The target is a HEAT repeat domain-containing protein from Halobacteria.

Target sequence: MSSPRSLFRTVVNKNAPHETRKAAIGELAEIDATTQLRVIVVADGLTGSVRRNALNALGRCRATRELGALVDDASLPTALRERADQLR

Starting nanobody (VHH) sequence: QVQLVESGGGMVQPGGSLRLSCAASGFTIRKSFMSWVRRAPGKGPEWVSDIYGDDLITYYADSVKGRFTISRDNAKNTLYLQMNSLKPEDTALYYCVKINIDDYGGPDSWGQGTQVTVSS

Predicted structure:
């Protein structure tokens, strides 16, 4: 299970163990699935830890364009926008 | 009280086209993670296509890639599946599914399904 879709579905599966969800975020970063990571960051139904993990993963990918879009996203909580700014 | 009502199914000859609709209520489709899933006679559910969030990230099962297109109309709060070049193996009950991503919420929400039959 290493396709971008399969990893994404693992991250949003609330019944999966937290460490499994975190590992899937890491795998998304390894395959440079930066659009998927950004979508996870902006998903307001997910816990703060999952969203923050995805945001940090964008930083590890050096996803400057995606991070810039998050800084400019007025619908995103201020803490996440500030973190995106730090990581870009 | 999420509700999903599929429509647009029917009988069509191979090579034909159909557009399925899924009218959503109780939530905003624009911000949601949505799927089409089908169940062919005697088989378990088969994922067909996803559409995610405002970024319009879409995925397709290999068996439908290039023939089916998922889309939505945010003003009508409606999800669509345009199905072209239909084959007999596309015959199935097609469900609209709202993927529940709320870590504190309940299960995914499913519509009742709309039947697609591809036959000579």
């Amino acid at each position: 299970m290493s396709s971008p879709r399969s990893l994404f579905r693992t991250v949003v599966n609330k019944n999966a163990p937290h460490e499994t969800r975190k590992a899937a975020i890491g795998e998304l970063a390894e395959i440079d699935a930066t659009t998927q990571l950004r979508v996870i960051v902006v998903a307001d139904g997910l816990t703060g830890s999952v969203r923050r993990n995805a945001l940090n993963a964008l930083g590890r990918c050096r996803a400057t364009r995606e991070l810039g879009a998050l800084v400019d996203d007025a619908s995103l909580p201020t803490a996440l926008r500030e973190r995106a700014d730090q990581l870009r | 009280q999420v509700q999903l009502v599929e429509s647009g199914g029917g009988m069509v000859q191979p090579g034909g086209s159909l557009r399925l609709s899924c009218a959503a209520s109780g939530f905003t489709i624009r911000k949601s993670f949505m799927s089409w899933v089908r169940r062919a006679p005697g088989k378990g559910p088969e994922w067909v296509s996803d559409i995610y969030g405002d970024d319009l990230i879409t995925y397709y099962a290999d068996s439908v890639k290039g023939r089916f297109t998922i889309s939505r109309d945010n003003a009508k709060n409606t999800l669509y599946l345009q199905m072209n070049s239909l084959k007999p193996e596309d015959t199935a009950l097609y469900y609209c599914v709202k993927i529940n991503i709320d870590d504190y919420g309940g299960p995914d929400s499913w519509g009742q399904g709309t039947q697609v039959t591809v036959s000579s």

Every structure and every change in binding described here is a computed prediction, not a measurement.

The first mutant makes the changes Y59A and G106S in the nanobody and is predicted to weaken binding, so the start remains the reference, the best design so far. There, Y59 in CDR2 lies against target R5 and hydrogen bonds to target Q36, while the backbone of G106 in CDR3 hydrogen bonds to target K14. The mutant cannot be placed reliably on the target. Alanine is too short to do either of the tyrosine's jobs, though the serine may share the blame.

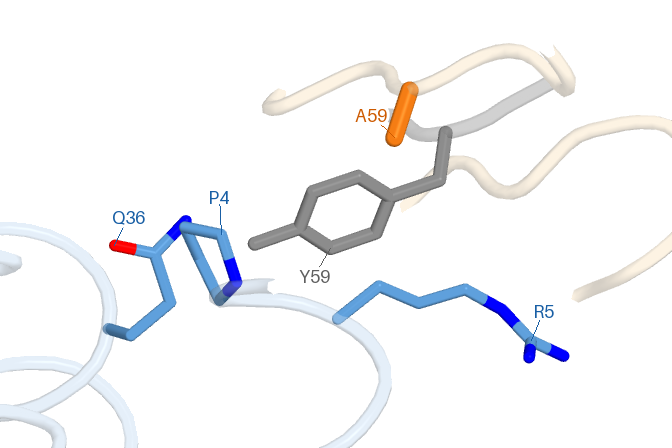
Y59A beside target P4, R5 and Q36, with the old side chain in gray, the new one in orange and target residues in blue. The close-ups each come from a single predicted structure, whose polar contacts are dashed; the text goes by what most predictions agree on, which may be fewer bonds.

I57L with Y104S is predicted to strengthen binding greatly, and this mutant becomes the reference. In CDR2, I57 touches target T35 and V39; leucine keeps both and also reaches target F8 and Q36. Moving the branch one carbon farther from the backbone may fit this partly hydrophobic helical surface better. In CDR3, Y104 only grazes target T47, and serine has no lasting contact. Binder D103 loses a backbone hydrogen bond to target G45. The contacts point to leucine, but the pair does not isolate it.

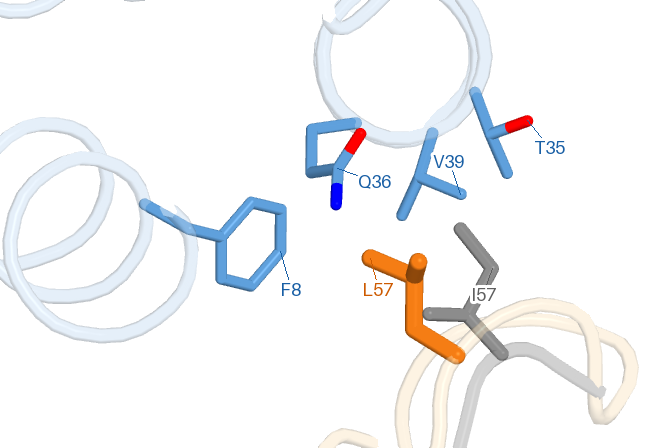
I57L with target F8, T35, Q36 and V39.

Combining L57K and N100H gives a mutant that is far inferior by the score, with no dependable model of the complex. Lysine would put a charge where L57 meets target F8 and V39, which is probably costly. N100 in CDR3 rests against target K14, and a bulkier histidine might fit poorly there.

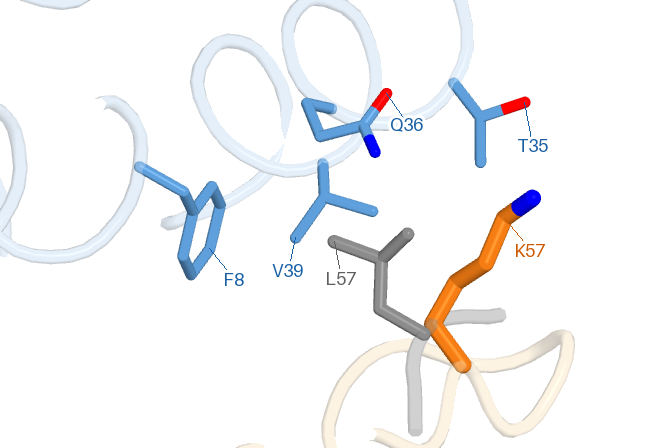
L57K laid onto the reference pose, among target F8, T35, Q36 and V39.

Two CDR2 changes, Y52R and L56I, are predicted to destabilize the complex severely. In the reference, Y52 sits against target F8 and hydrogen bonds to target R9, and L56 touches target V39. The mutant's placement is uncertain, but trading an aromatic ring for a positive charge near a target arginine is a plausible cause.

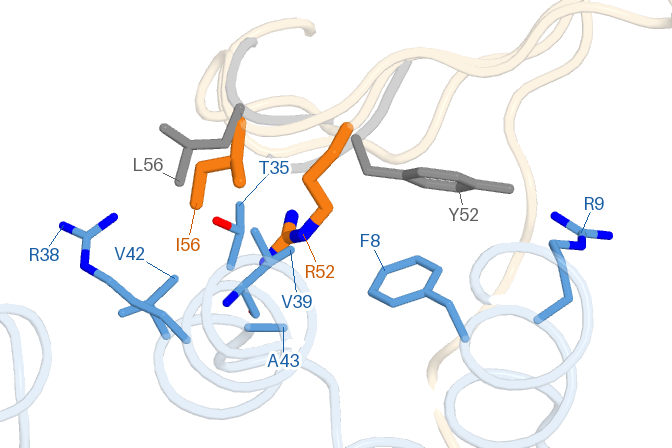
Y52R and L56I laid onto the reference pose, near target F8, R9, R38 and V39.

The mutant carrying F33W, D50T, D103N and G105A is predicted to weaken binding greatly. F33 in CDR1 normally fills a hydrophobic patch made of target F8, V12, V39 and A43. Binder D50 and D103 form salt bridges with target R5 and R21 respectively, and G105 brushes target K14. No trustworthy pose emerges. Neutralizing both acids while enlarging a closely surrounded ring offers several explanations that cannot be separated here.

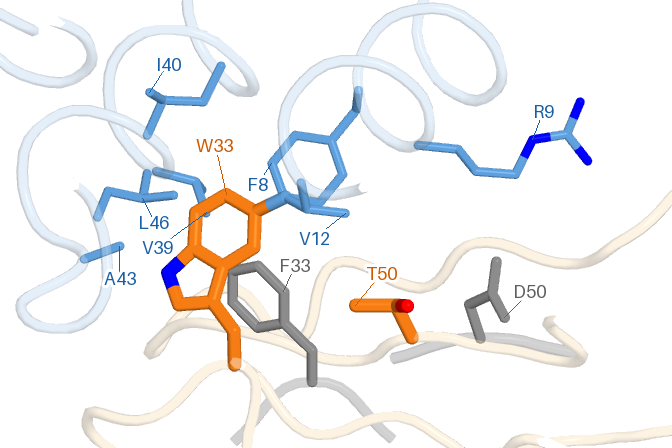
F33W and D50T, with target residues including F8, R9, V12, V39 and A43.

F33Y plus I101V is predicted to be very harmful. Tyrosine at 33 keeps target F8 and V12 and picks up R9, but gives up V39 and A43, perhaps because its hydroxyl prefers a more polar setting. In CDR3, I101 spans target V12, G45 and L46, whereas the shorter valine reaches only V12. New contacts from binder Y52 to target V39, and from binder D103 to target G45 and L46, evidently do not compensate.

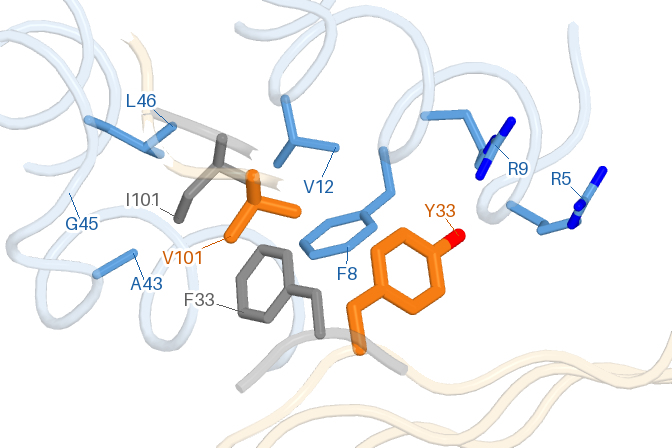
F33Y and I101V near target F8, R9, V12, A43, G45 and L46.

With Y52T and Y59I, the nanobody is far inferior by the score. T52 touches target V39 in place of F8 and R9, and I59 keeps neither of the tyrosine's partners, target R5 and Q36. Neighbors shift too: binder F33 gains target R9 but loses V12 and V39, and binder L57 loses target F8. This suggests that one or both tyrosines help seat the surrounding hydrophobic residues.

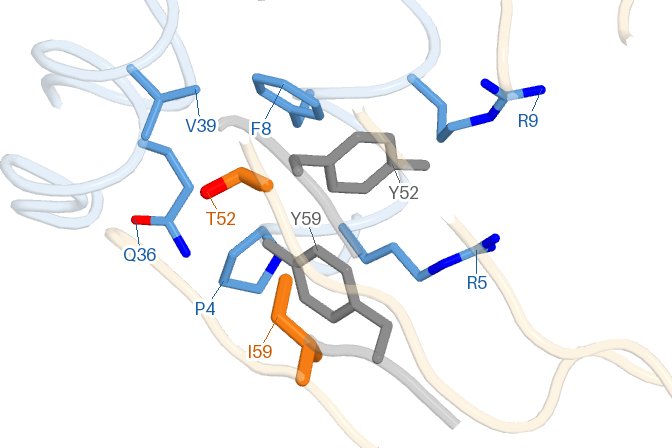
Y52T and Y59I with target R5, F8, R9, Q36 and V39.

Pairing F33W with L57I is predicted to destabilize the complex greatly. Both reference residues press against target F8 and V39, so a larger ring and a differently branched neighbor could disrupt the same patch. The modelled pose is too uncertain to confirm that.

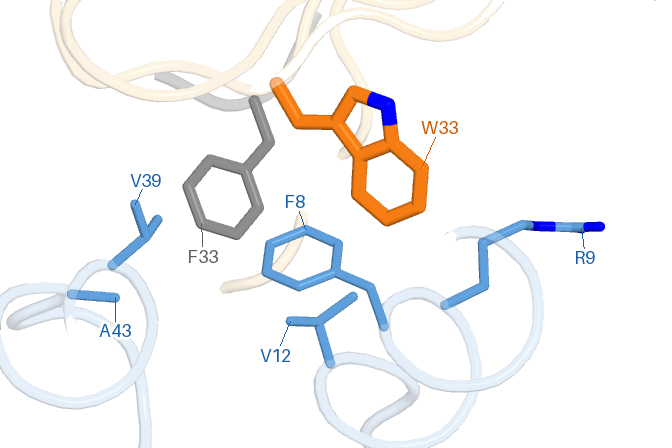
F33W with target F8, R9, V12, V39 and A43.

Y52I and I101D together are predicted to weaken binding sharply, and the mutant has no reliable placement. Isoleucine lacks the ring that Y52 offers target F8 and the hydroxyl that can bond to target R9. Aspartate at 101 would bring a charge against target V12 and L46, likely shedding water with little in return.

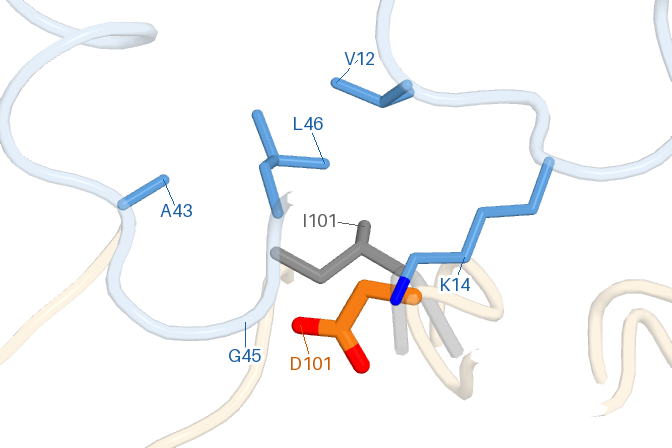
I101D with target V12, K14, A43, G45 and L46.

A mutant combining L56D, L57G, Y59L and I99F is far inferior by the score. D56 no longer holds target V39, and G57 retains only a glancing contact with target T35. L59 still meets target R5 but cannot hydrogen bond to Q36, while F99 in CDR3 lies on target R9 as isoleucine does. Binder F33 also loses target V12 and V39. Thinner CDR2 packing is a reasonable explanation, though no single change is isolated.

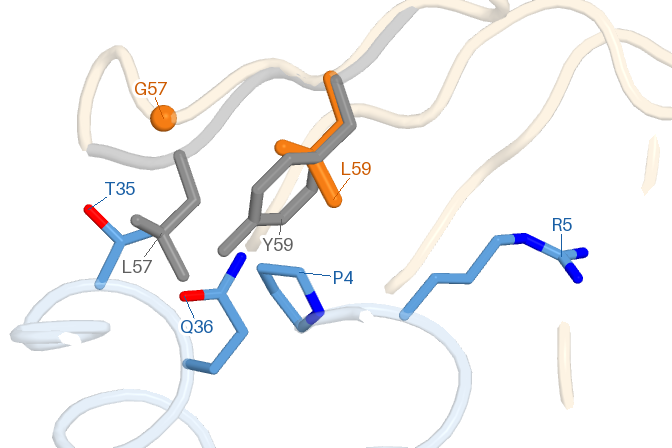
L57G and Y59L near target P4, R5, T35 and Q36, with the old binder laid onto the new pose.

L57I with S104F is predicted to be harmful. Isoleucine keeps target T35, Q36 and V39 but misses F8, and position 104 has no steady partner as either serine or phenylalanine. That fits the idea that reaching target F8 matters. However, this mutant, like the start, pairs I57 with an aromatic residue at 104, so the two effects remain entangled.

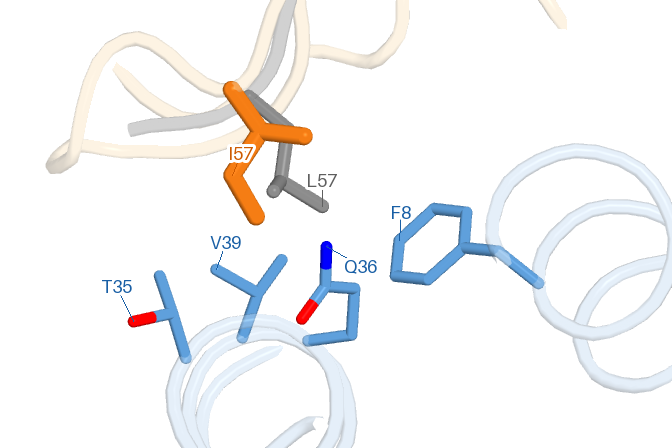
L57I with target F8, T35, Q36 and V39.

Introducing two tyrosines, D50Y and G105Y, is predicted to destabilize the complex severely. The first removes the CDR2 acid that pairs with target R5, and the second adds a large ring where glycine just skims target K14. Lost charge pairing and crowding are both plausible, but there is no credible pose to check them against.

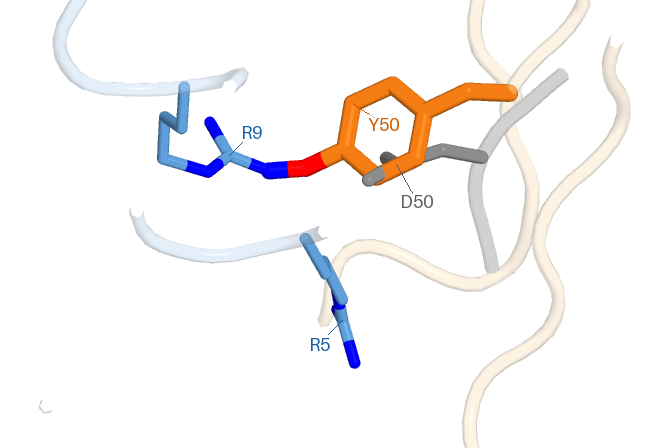
D50Y with target R5 and R9.

The S32A and D54A mutant is superior by the score and becomes the reference, keeping L57 and S104. Neither position 32 in CDR1 nor 54 in CDR2 touches the target consistently, before or after, so the contacts do not explain the gain.

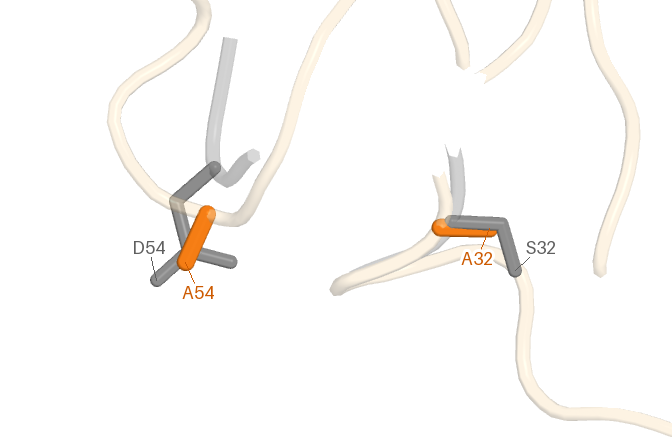
S32A and D54A, with no target residue close enough to be drawn.

Y52L and D55P are together predicted to weaken binding. Leucine still meets target F8, the tyrosine's partner in this reference. Proline at 55 in CDR2 stays against target R38 and V39 but cannot reproduce the aspartate's salt bridge to R38, and binder I99 loses target R9. The missing charge pair may matter, as may the smaller side chain at 52.

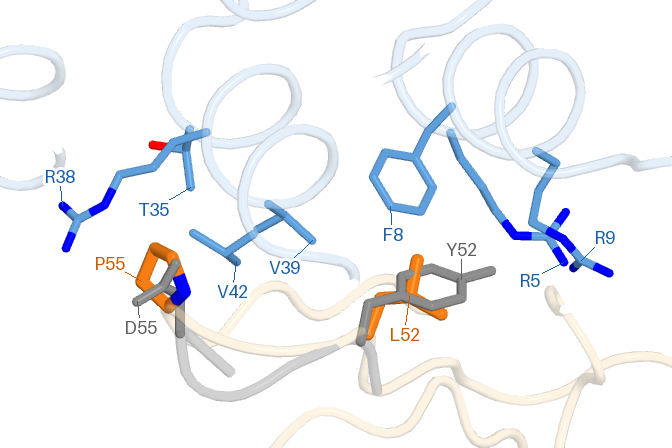
D55P and Y52L near target F8, R9, R38 and V39.

Y59F combined with G106R is inferior by the score. Phenylalanine lies against target P4 and R5 but has no hydroxyl for target Q36. R106 loses the glycine's backbone hydrogen bond to target K14. Binder D103 also lets go of target R21 and T47, and binder I99 of target R9, so a disturbed CDR3 may contribute alongside the missing hydroxyl.

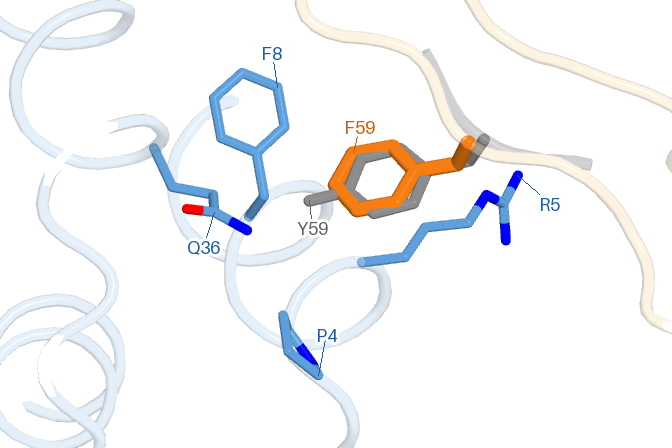
Y59F with target P4, R5, F8 and Q36.

The set D50E, N100Y, I101F and G106Q is predicted to be very harmful. E50 forms salt bridges with both target R5 and R9, and the backbones of Y100 and Q106 hydrogen bond to target K14. Against that, F101 keeps target V12 and L46 but loses G45, binder F33 loses target V12, and binder I99 loses target R9. The larger side chains may spoil the fit despite the added polar contacts, although the contacts alone hardly account for so large a drop.

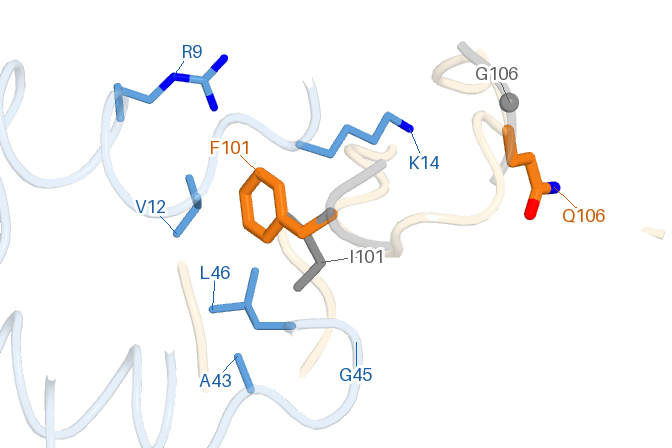
I101F and G106Q near target V12, K14, G45 and L46.

R30S, L56G, N100A and P107S are jointly predicted to strengthen binding greatly, and all four are kept. Positions 30 in CDR1, 56 in CDR2 and 107 in CDR3 have no steady target contact in either the reference or the mutant. N100 grazes target K14, and alanine grazes both V12 and K14. The larger shifts are elsewhere. Binder D102 takes over the salt bridge to target R21 from D103 and gains a backbone hydrogen bond to target G45. Binder Y52 gains target R9, while I101 loses target V12 and D103 loses target T47. Smaller side chains and the removal of a proline may let CDR3 settle differently, but no one change can take the credit.

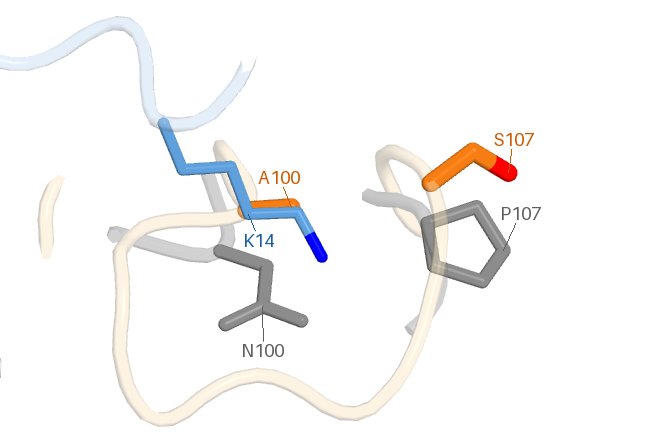
N100A and P107S with target K14.

This mutant is the best design overall. It carries R30S, S32A, D54A, L56G, I57L, N100A, Y104S and P107S, is far superior to the start by the score, and has a confidently predicted interface.

Final sequence: QVQLVESGGGMVQPGGSLRLSCAASGFTISKAFMSWVRRAPGKGPEWVSDIYGADGLTYYADSVKGRFTISRDNAKNTLYLQMNSLKPEDTALYYCVKIAIDDSGGSDSWGQGTQVTVSS

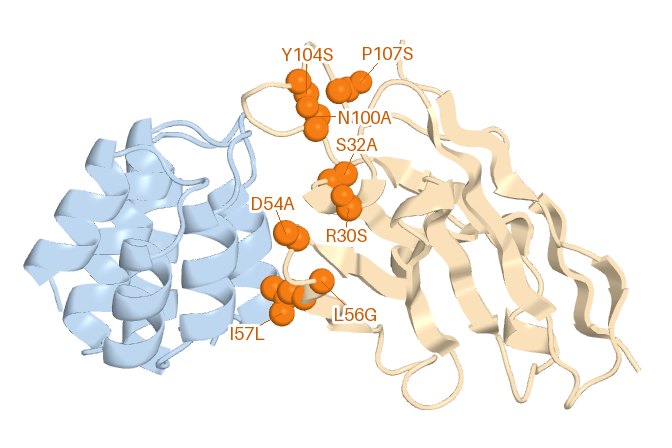
The whole final complex, with the target in pale blue, the binder in pale orange and side chains that differ from the start as orange spheres.

For this target, the predictions favor a closely fitted hydrophobic center over target F8 and V39: phenylalanine at binder position 33, leucine at 57 and tyrosine at 52. Beside it, they favor tyrosine at 59, which covers target R5 and hydrogen bonds to Q36, and isoleucine at 101 against target G45 and L46. Binder W47, in the framework, and I99 lie against target R5 and R9 respectively.

Around that center, the favored design answers the target's arginines with acids: binder D50 to R5, D55 to R38 and D102 to R21. Binder K31 pairs with target D44. The CDR3 backbone hydrogen bonds to target K14 and G45, with small residues at binder positions 100 and 104 through 107. Small side chains also appear to suit binder positions 30, 32, 54 and 56, which end up without steady contacts.

The predictions argue against putting charge at 52, 57 or 101, enlarging F33, replacing Y52 or Y59, removing the salt-bridging acids, or adding bulk at 100, 105 and 106. Since every mutant carries several changes, these are inferred preferences, best supported where different mutants at one position agree.